Client: The target is [ribosomal protein bS18]-alanine N-acetyltransferase from Eisenbacteria bacterium: METSDLVEVAALEARCFADPWSKALFLAELEEREQNYPRVAVQGTRILGYLISWFVADEVHLGNIAVDPEQRSRGIARMLLEDLIHQAELRGSSYIVLEVRVGNESAIRLYRSYGFEDMALRRGYYQDNGEDALIMIRLMGAEA

The starting antibody Fv, numbered sequentially along each chain, is: VH: QVQLVQSGAEVKKPGSSVKVSCKASGYRFALRMLHWVRQAPGQGLEWMGWISPFYDTTQYNEKFKGRVTITADKSTSTAYMELSSLRSEDTAVYYCARLTHLDGYWGQGTTVTVSS VL: DIQMTQSPSSLSASVGDRVTITCKASQNIYDYLAWYQQKPGKAPKSLISSASNLQSGVPSRFSGSGSGTDFTLTISSLQPEDFATYFCQQTFTYPLTFGQGTKVEIK

Predicted complex (target, then binder):
Amino acid sequence: METSDLVEVAALEARCFADPWSKALFLAELEEREQNYPRVAVQGTRILGYLISWFVADEVHLGNIAVDPEQRSRGIARMLLEDLIHQAELRGSSYIVLEVRVGNESAIRLYRSYGFEDMALRRGYYQDNGEDALIMIRLMGAEA
Amino acid sequence: QVQLVQSGAEVKKPGSSVKVSCKASGYRFALRMLHWVRQAPGQGLEWMGWISPFYDTTQYNEKFKGRVTITADKSTSTAYMELSSLRSEDTAVYYCARLTHLDGYWGQGTTVTVSS
Amino acid sequence: DIQMTQSPSSLSASVGDRVTITCKASQNIYDYLAWYQQKPGKAPKSLISSASNLQSGVPSRFSGSGSGTDFTLTISSLQPEDFATYFCQQTFTYPLTFGQGTKVEIK
């Protein structure tokens, strides 16, 4: 992900979520390249989806993954997730952790298919509607 | 290998409490949910609750809320289930279990008998 | 909460018979279903995960099928050691819930 992607990424975010990130928040992710791992999936010059993640010590946090609604069911989310898993392997990370709305059945099934397992349930985690979060974890390498 | 080893059988009087332990090995105890399930004689399995040792957070089956407390000690990889205000209908085998979409591992069970 | 209903509640069969046990969920659980075997006085033992995934060390005469709301456990050729109670469990959402069990008796 580069600064030149941010207009299109912010537009995509706004189409995917009721509470979208601002362009400034995406820009902040680009400032700490060692810890922050922002990625885009592209076809030619068109951005099909993006991923926001952070590497903190031996832990990886998957903060956000979004796919253009018109491009869903084309394996874009799988491609982005596979890229993150590969990067976590390269850096020798111990695990990847994420939060997902309990009602997001398609995302939960996607994560489970990549070896994520349930770690906890956080009551009222999402402030917009009070929805619970499922906390999921994927162990890496020797931890698996 | 994943192993869950529980404390021994207990005989209790009505109105008392019981605390069952479950020592885990063979996996990252802190990083997985651990469940408690009971089985009354001749009955099916009844989910009681879970704990996340990492977050020290729990959820209880509403049937037991107010009487059940689940805790964990990450330093010893041991979970505990305490059931208070015991009644004769609490007579059951109590299991700790690691239940995921991929597999299920169960402790050997702890028989709790509540009789006057 | 998701209700899990097993059928039959009990059955008697001879060694070598094909045995079929069904499990029905009150709502779509996709393939998030586990099967357990429980012998008297013992903890449940995992047989099948994800509706059809045979667990390590489980004999190949056990198989699982189904998705959505209707699931089946099959024992292709019943053996004397298969005398047990069998439970289904949904692994889709919390609280986790179990079928009431099916007792298999050998004639």

Consultant: All structures and binding outcomes here are computed predictions, not measurements.

Client: VH R28 forms a salt bridge with target E143, VH S52 hydrogen-bonds to target M119's backbone, and VH Y55 lies against target M119, A120 and I135. Would binding be better or worse after VH R28T+S52R+Y55K?

Consultant: Far worse, predictions say, with no reliable binding pose. Long, positively charged side chains may suit the hydrophobic patch around target M119 poorly. The start remains the working design.

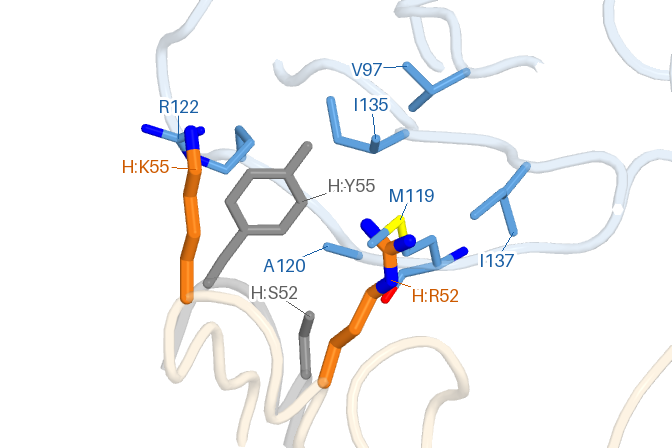
VH S52R+Y55K is overlaid on the earlier pose near target M119, A120 and I135, with old side chains gray, new ones orange and target residues blue. These views use one predicted model apiece and draw its polar contacts as dashes; the discussion ignores those that don't recur across predictions.

Client: VH H101 and L102 touch target E117, while VH H101 and, faintly, VL T91 touch target R112. Should I worry that VH H101F+L102F + VL T91P might wreck binding?

Consultant: Yes, binding is predicted to worsen sharply, and the pose is uncertain. Phenylalanines may be poor partners for these charged residues, or proline may distort its loop.

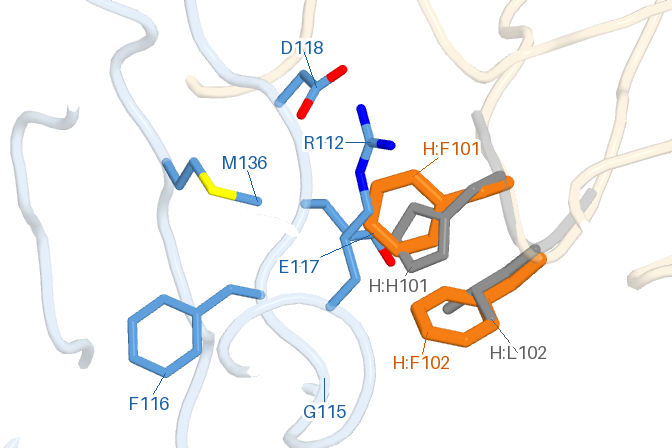
VH H101F+L102F is shown with target R112 and E117.

Client: VL Y30 hydrogen-bonds to target E105 and touches R109. Alongside edits at the E143 salt bridge and M119 patch, how does binding shift with VH R28K+Y55F + VL Y30F?

Consultant: It isn't expected to shift, so the working design stays. Lysine keeps the bridge and both rings keep their packing, although the hydrogen bond to target E105 goes. Both hydroxyls appear dispensable.

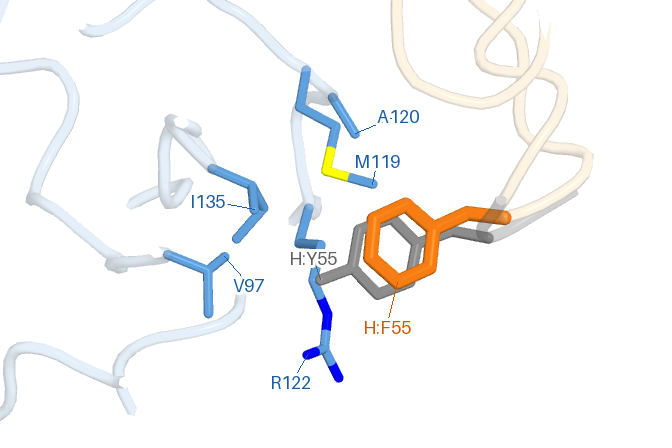
VH Y55F is shown with target M119, A120 and I135.

Client: VH R28 pairs with target E143, VH L31 meets target Y95 and I137, and VL Y32 rests on target R109 and R112. Better or worse after VH R28Y+L31R + VL Y32P?

Consultant: Much worse in the prediction, with no dependable pose. Possible causes include putting charge against hydrophobic residues and removing a ring from the target's arginines.

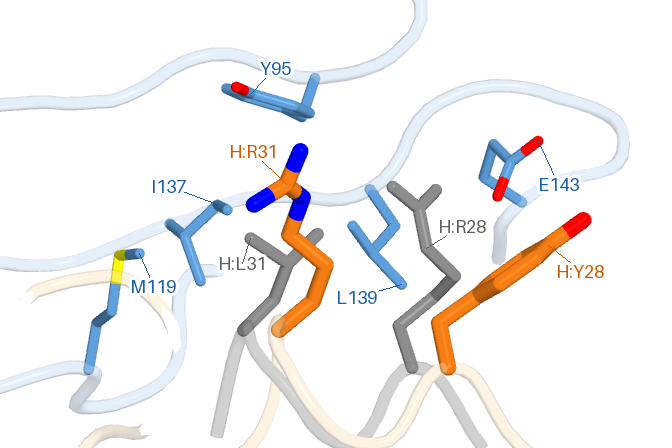
VH R28Y+L31R is overlaid on the earlier pose near target Y95, I137 and E143.

Client: VH M33 contacts target D118, M119 and A120, VH F54 target M119, and VH L102 target E117. Should I worry about VH M33L+F54L+L102K?

Consultant: No, predicted binding improves, and this becomes the working design. VH L33 retains target D118 and M119, while VH L54 and K102 only graze the surface. VH L31 gains packing against target L139, and VH S52 against M119. The neighbors may settle better, but the contacts don't clearly explain the gain.

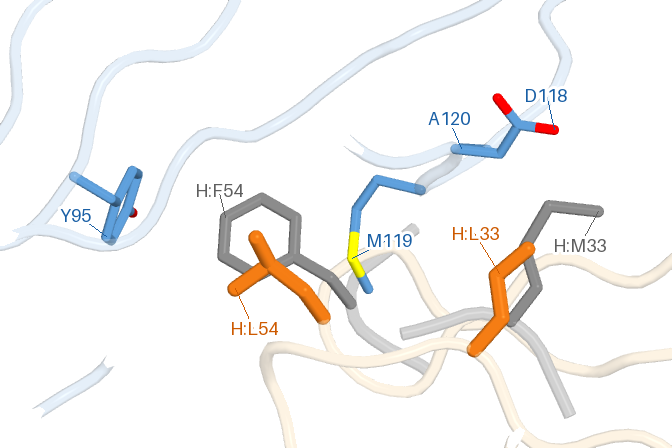
VH M33L+F54L is shown with target Y95, D118, M119 and A120.

Client: VH T100 touches target E117, and VL Y30 and Y32 cover target E105, R109 and R112. How does binding shift with VH T100R + VL Y30D+Y32A?

Consultant: Steeply downward, by prediction, leaving no trustworthy pose. Losing both rings probably strips packing from the target's helix, and aspartate may repel its E105.

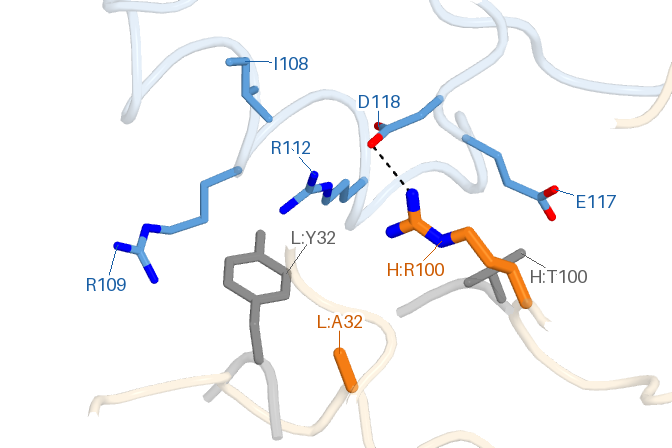
VH T100R + VL Y32A is shown with target R109, R112 and E117.

Client: VH R28 bridges to target E143, VH L54 brushes target Y95 and M119, and VL Y94 hydrogen-bonds to target D118. Better or worse after VH R28K+L54P + VL Y94F?

Consultant: Far worse, as modelled, and the pose is unresolved. VH R28K was tolerated in an earlier trial, so suspicion falls on the proline or the lost hydroxyl.

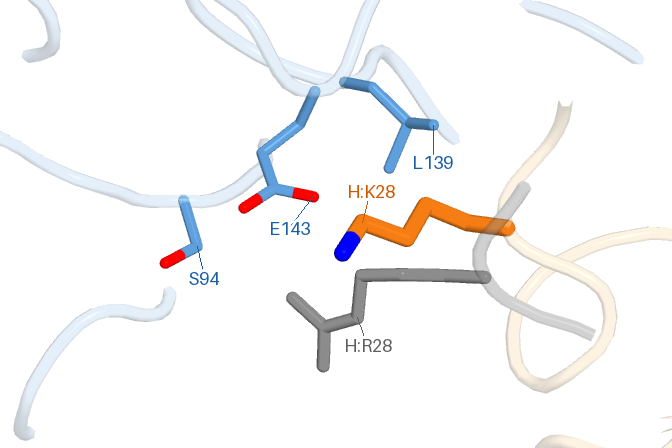
VH R28K is shown with target S94, L139 and E143.

Client: VH P53 skims target M119, while VH R28 and VL Y30 make polar contacts with target E143 and E105, respectively. Could VH R28L+P53Y + VL Y30A wreck binding?

Consultant: Yes, a large loss is predicted. Leucine touches target E143 without a salt bridge, tyrosine finds no steady partner, and alanine scarcely reaches the helix. At target E117, VH R32 loses its salt bridge while VH H101 gains hydrogen bonding. The losses presumably outweigh the gains.

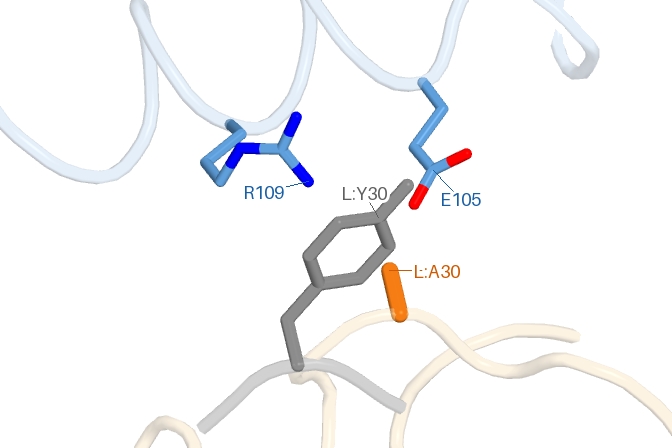
VL Y30A is shown with target E105 and R109.

Client: VH T57 grazes target A120, and VL Y32 lies on target R109 and R112. VL F92 touches target E105, and its backbone hydrogen-bonds to R112. How does binding shift with VH T57Q + VL Y32F+F92W?

Consultant: Upward, in the prediction, so these edits join the working design. VH Q57 packs against target A120 and L121 and hydrogen-bonds to L121's backbone. VL W92 adds target I108 and R109, while VL F32 keeps its partners. At target E117, VH H101 gains hydrogen bonding and VH R32 trades its salt bridge for packing. The longer reach of glutamine and tryptophan plausibly helps, though neither is tested alone.

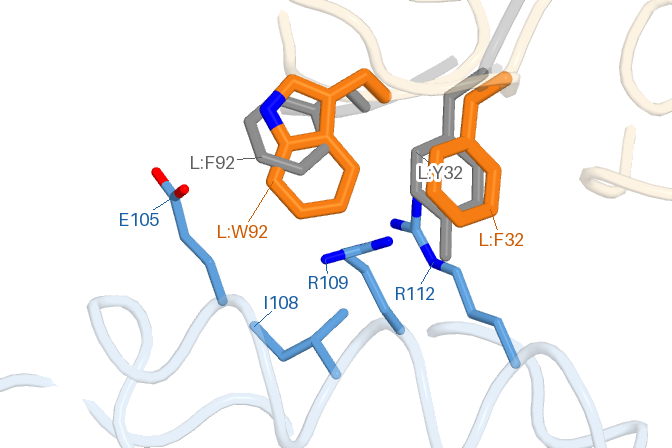
VL Y32F+F92W is shown with target E105, I108, R109 and R112.

Client: VH L33 sits against target D118 and M119, VH Q57 bonds to target L121, and VL Y30 to target E105. Better or worse after VH L33F+Q57F + VL Y30Q?

Consultant: Predicted binding is far worse, with no credible pose. Phenylalanine may crowd VH 33, and it cannot reproduce glutamine's hydrogen bond at VH 57.

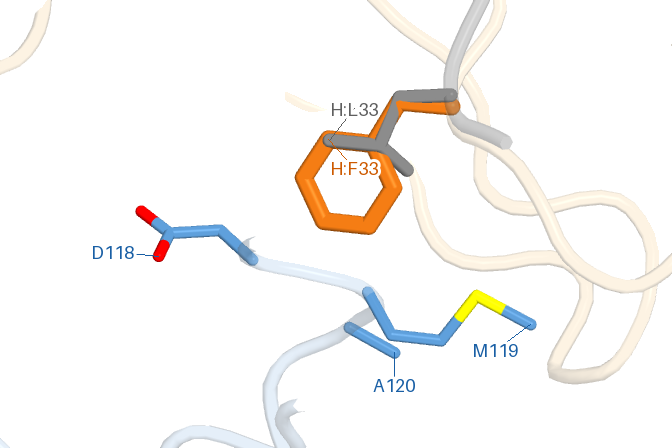
VH L33F is shown with target D118, M119 and A120.

Client: VH R32 contacts target E117 and L139, VH T100 also meets E117, and VL Y30 holds the helix. Should VH R32Y+T100K + VL Y30A worry me?

Consultant: Yes, binding is expected to fall greatly. Without a reliable pose, I can only suspect crowding around target E117 or lost helix packing.

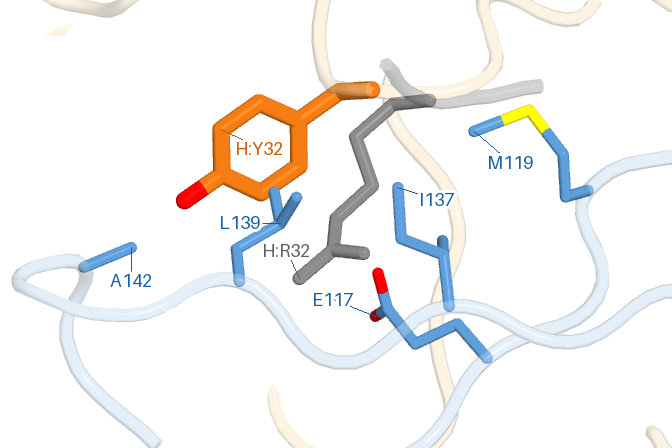
VH R32Y is shown with target E117 and L139.

Client: VH Q57 meets target A120 and L121, VH T100 target E117, and VL F32 the helix arginines. Does binding shift with VH Q57N+T100S + VL F32Y?

Consultant: No real shift is predicted, and the working design stands. Asparagine keeps the bond to target L121's backbone, while serine and tyrosine preserve their positions' packing. Close chemical relatives seem acceptable here.

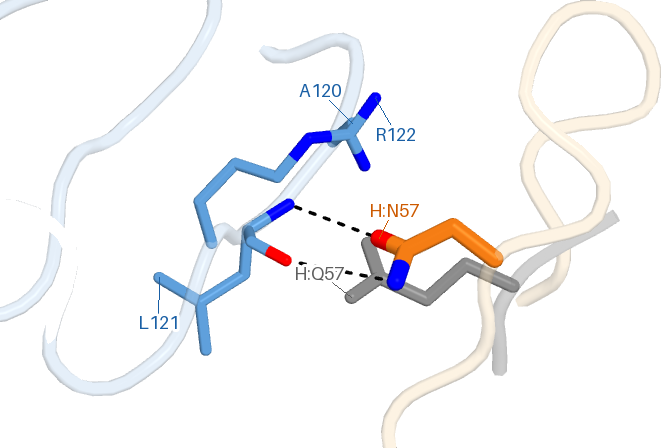
VH Q57N is shown with target A120, L121 and R122.

Client: VH R28 now only brushes target S94 and L139, VH L31 rests on target Y95 and L139, and VH S52 bonds to target M119. Better or worse after VH R28T+L31V+S52L?

Consultant: Much worse, as computed, with the placement uncertain. Leucine lacks serine's hydrogen-bonding hydroxyl, and valine may fall short of its partners.

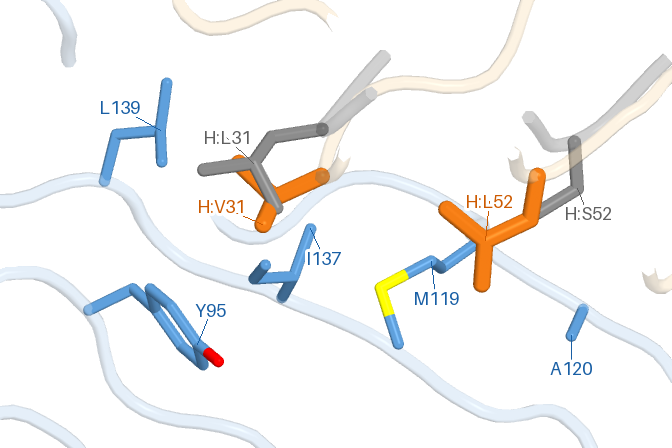
VH L31V+S52L is shown with target Y95, M119 and L139.

Client: VH R98 has no stable target contact, VH K102 skims target G115 and E117, and VL Y30 engages target E105 and R109. Should I fear VH R98L+K102T + VL Y30N?

Consultant: Yes, binding is predicted to worsen. VL N30 keeps target R109 but loses E105, and VH R32 loses target E117. VH L98 and T102 make little or no contact. The missing ring may matter, or VH R98 may support its loop.

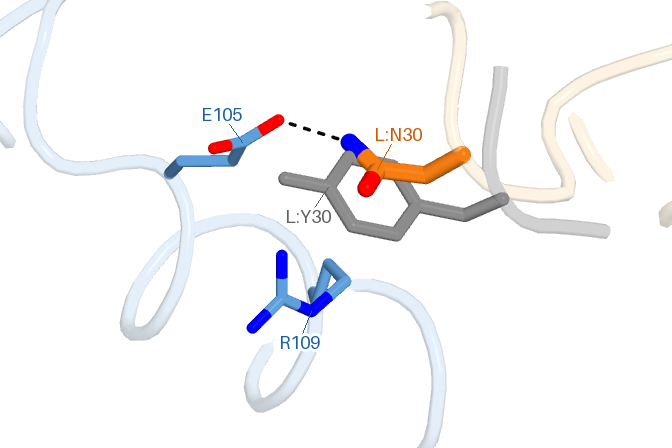
VL Y30N is shown with target E105 and R109.

Client: VH S52 and Y55 engage the target's M119 patch, and VH T100 touches target E117. How does binding shift with VH S52L+Y55V+T100Y?

Consultant: Sharply downward, predictions suggest, with no convincing pose. The serine's hydrogen bond and the ring's packing are probably missed, and tyrosine may overfill VH 100.

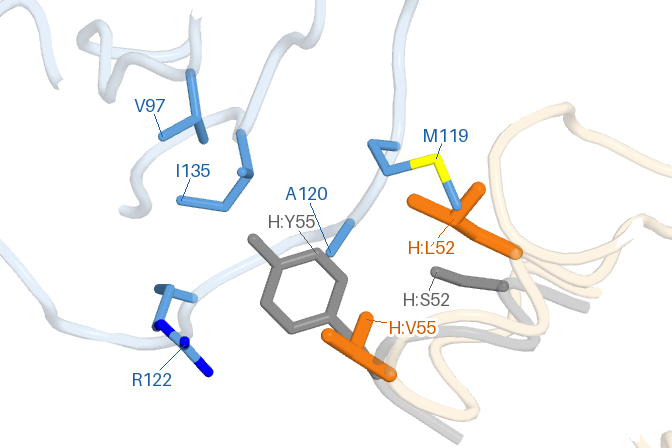
VH S52L+Y55V is overlaid on the earlier pose near target M119, A120 and I135.

Client: VH S52 bonds to target M119, while VL F32 and W92 cover the helix. Better or worse after VH S52M + VL F32I+W92H?

Consultant: Far worse, by prediction, and the new contacts can't be trusted. Methionine lacks the hydroxyl, and the smaller VL side chains likely cover less helix.

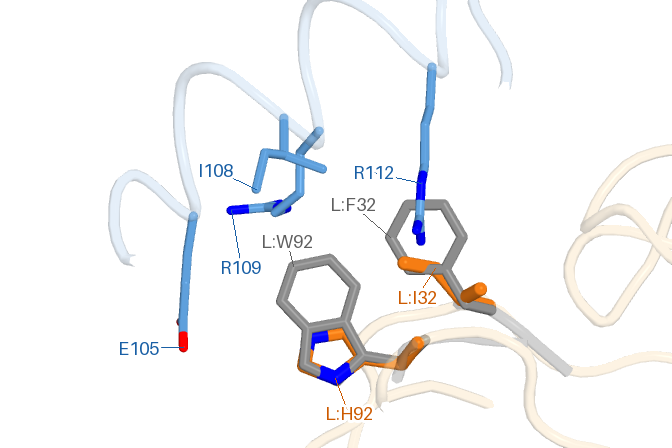
VL F32I+W92H is overlaid on the earlier pose near target E105, I108, R109 and R112.

Client: Which design comes out best?

Consultant: The one carrying VH M33L+F54L+T57Q+L102K + VL Y32F+F92W, predicted to bind far better than the start, with a confidently modelled interface: VH: QVQLVQSGAEVKKPGSSVKVSCKASGYRFALRLLHWVRQAPGQGLEWMGWISPLYDQTQYNEKFKGRVTITADKSTSTAYMELSSLRSEDTAVYYCARLTHKDGYWGQGTTVTVSS VL: DIQMTQSPSSLSASVGDRVTITCKASQNIYDFLAWYQQKPGKAPKSLISSASNLQSGVPSRFSGSGSGTDFTLTISSLQPEDFATYFCQQTWTYPLTFGQGTKVEIK

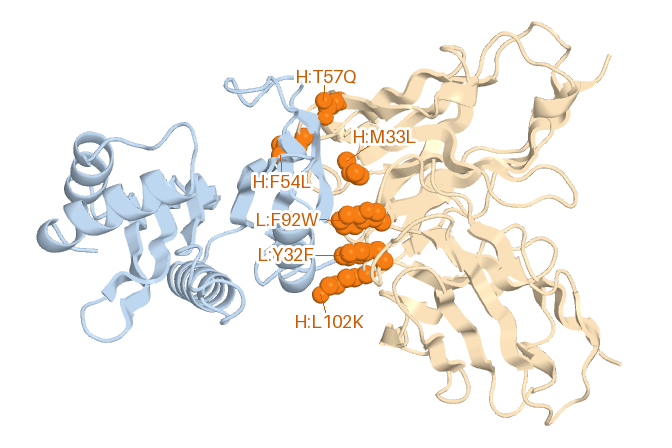
The final complex shows the target in pale blue, the binder in pale orange and the changed side chains as orange spheres.

Client: What does this target want from a binder?

Consultant: The predictions favor aromatics at VL 30, 32 and 92, with tryptophan at 92, against the target helix bearing E105, I108, R109 and R112. Along the target's strands, they favor serine at VH 52 and an amide at VH 57, bonding to the backbone of target M119 and L121. Leucines at VH 31 and 33 and a ring at VH 55 supply packing. VH R32, VH H101 and a small residue at VH 100 meet target E117, while VL Y94 bonds to target D118.

They disfavor bulk at VH 52 or 100, positive charge against the hydrophobic patch, new loop prolines and removal of the VL rings. Because every trial combines edits, each single-position preference remains an inference.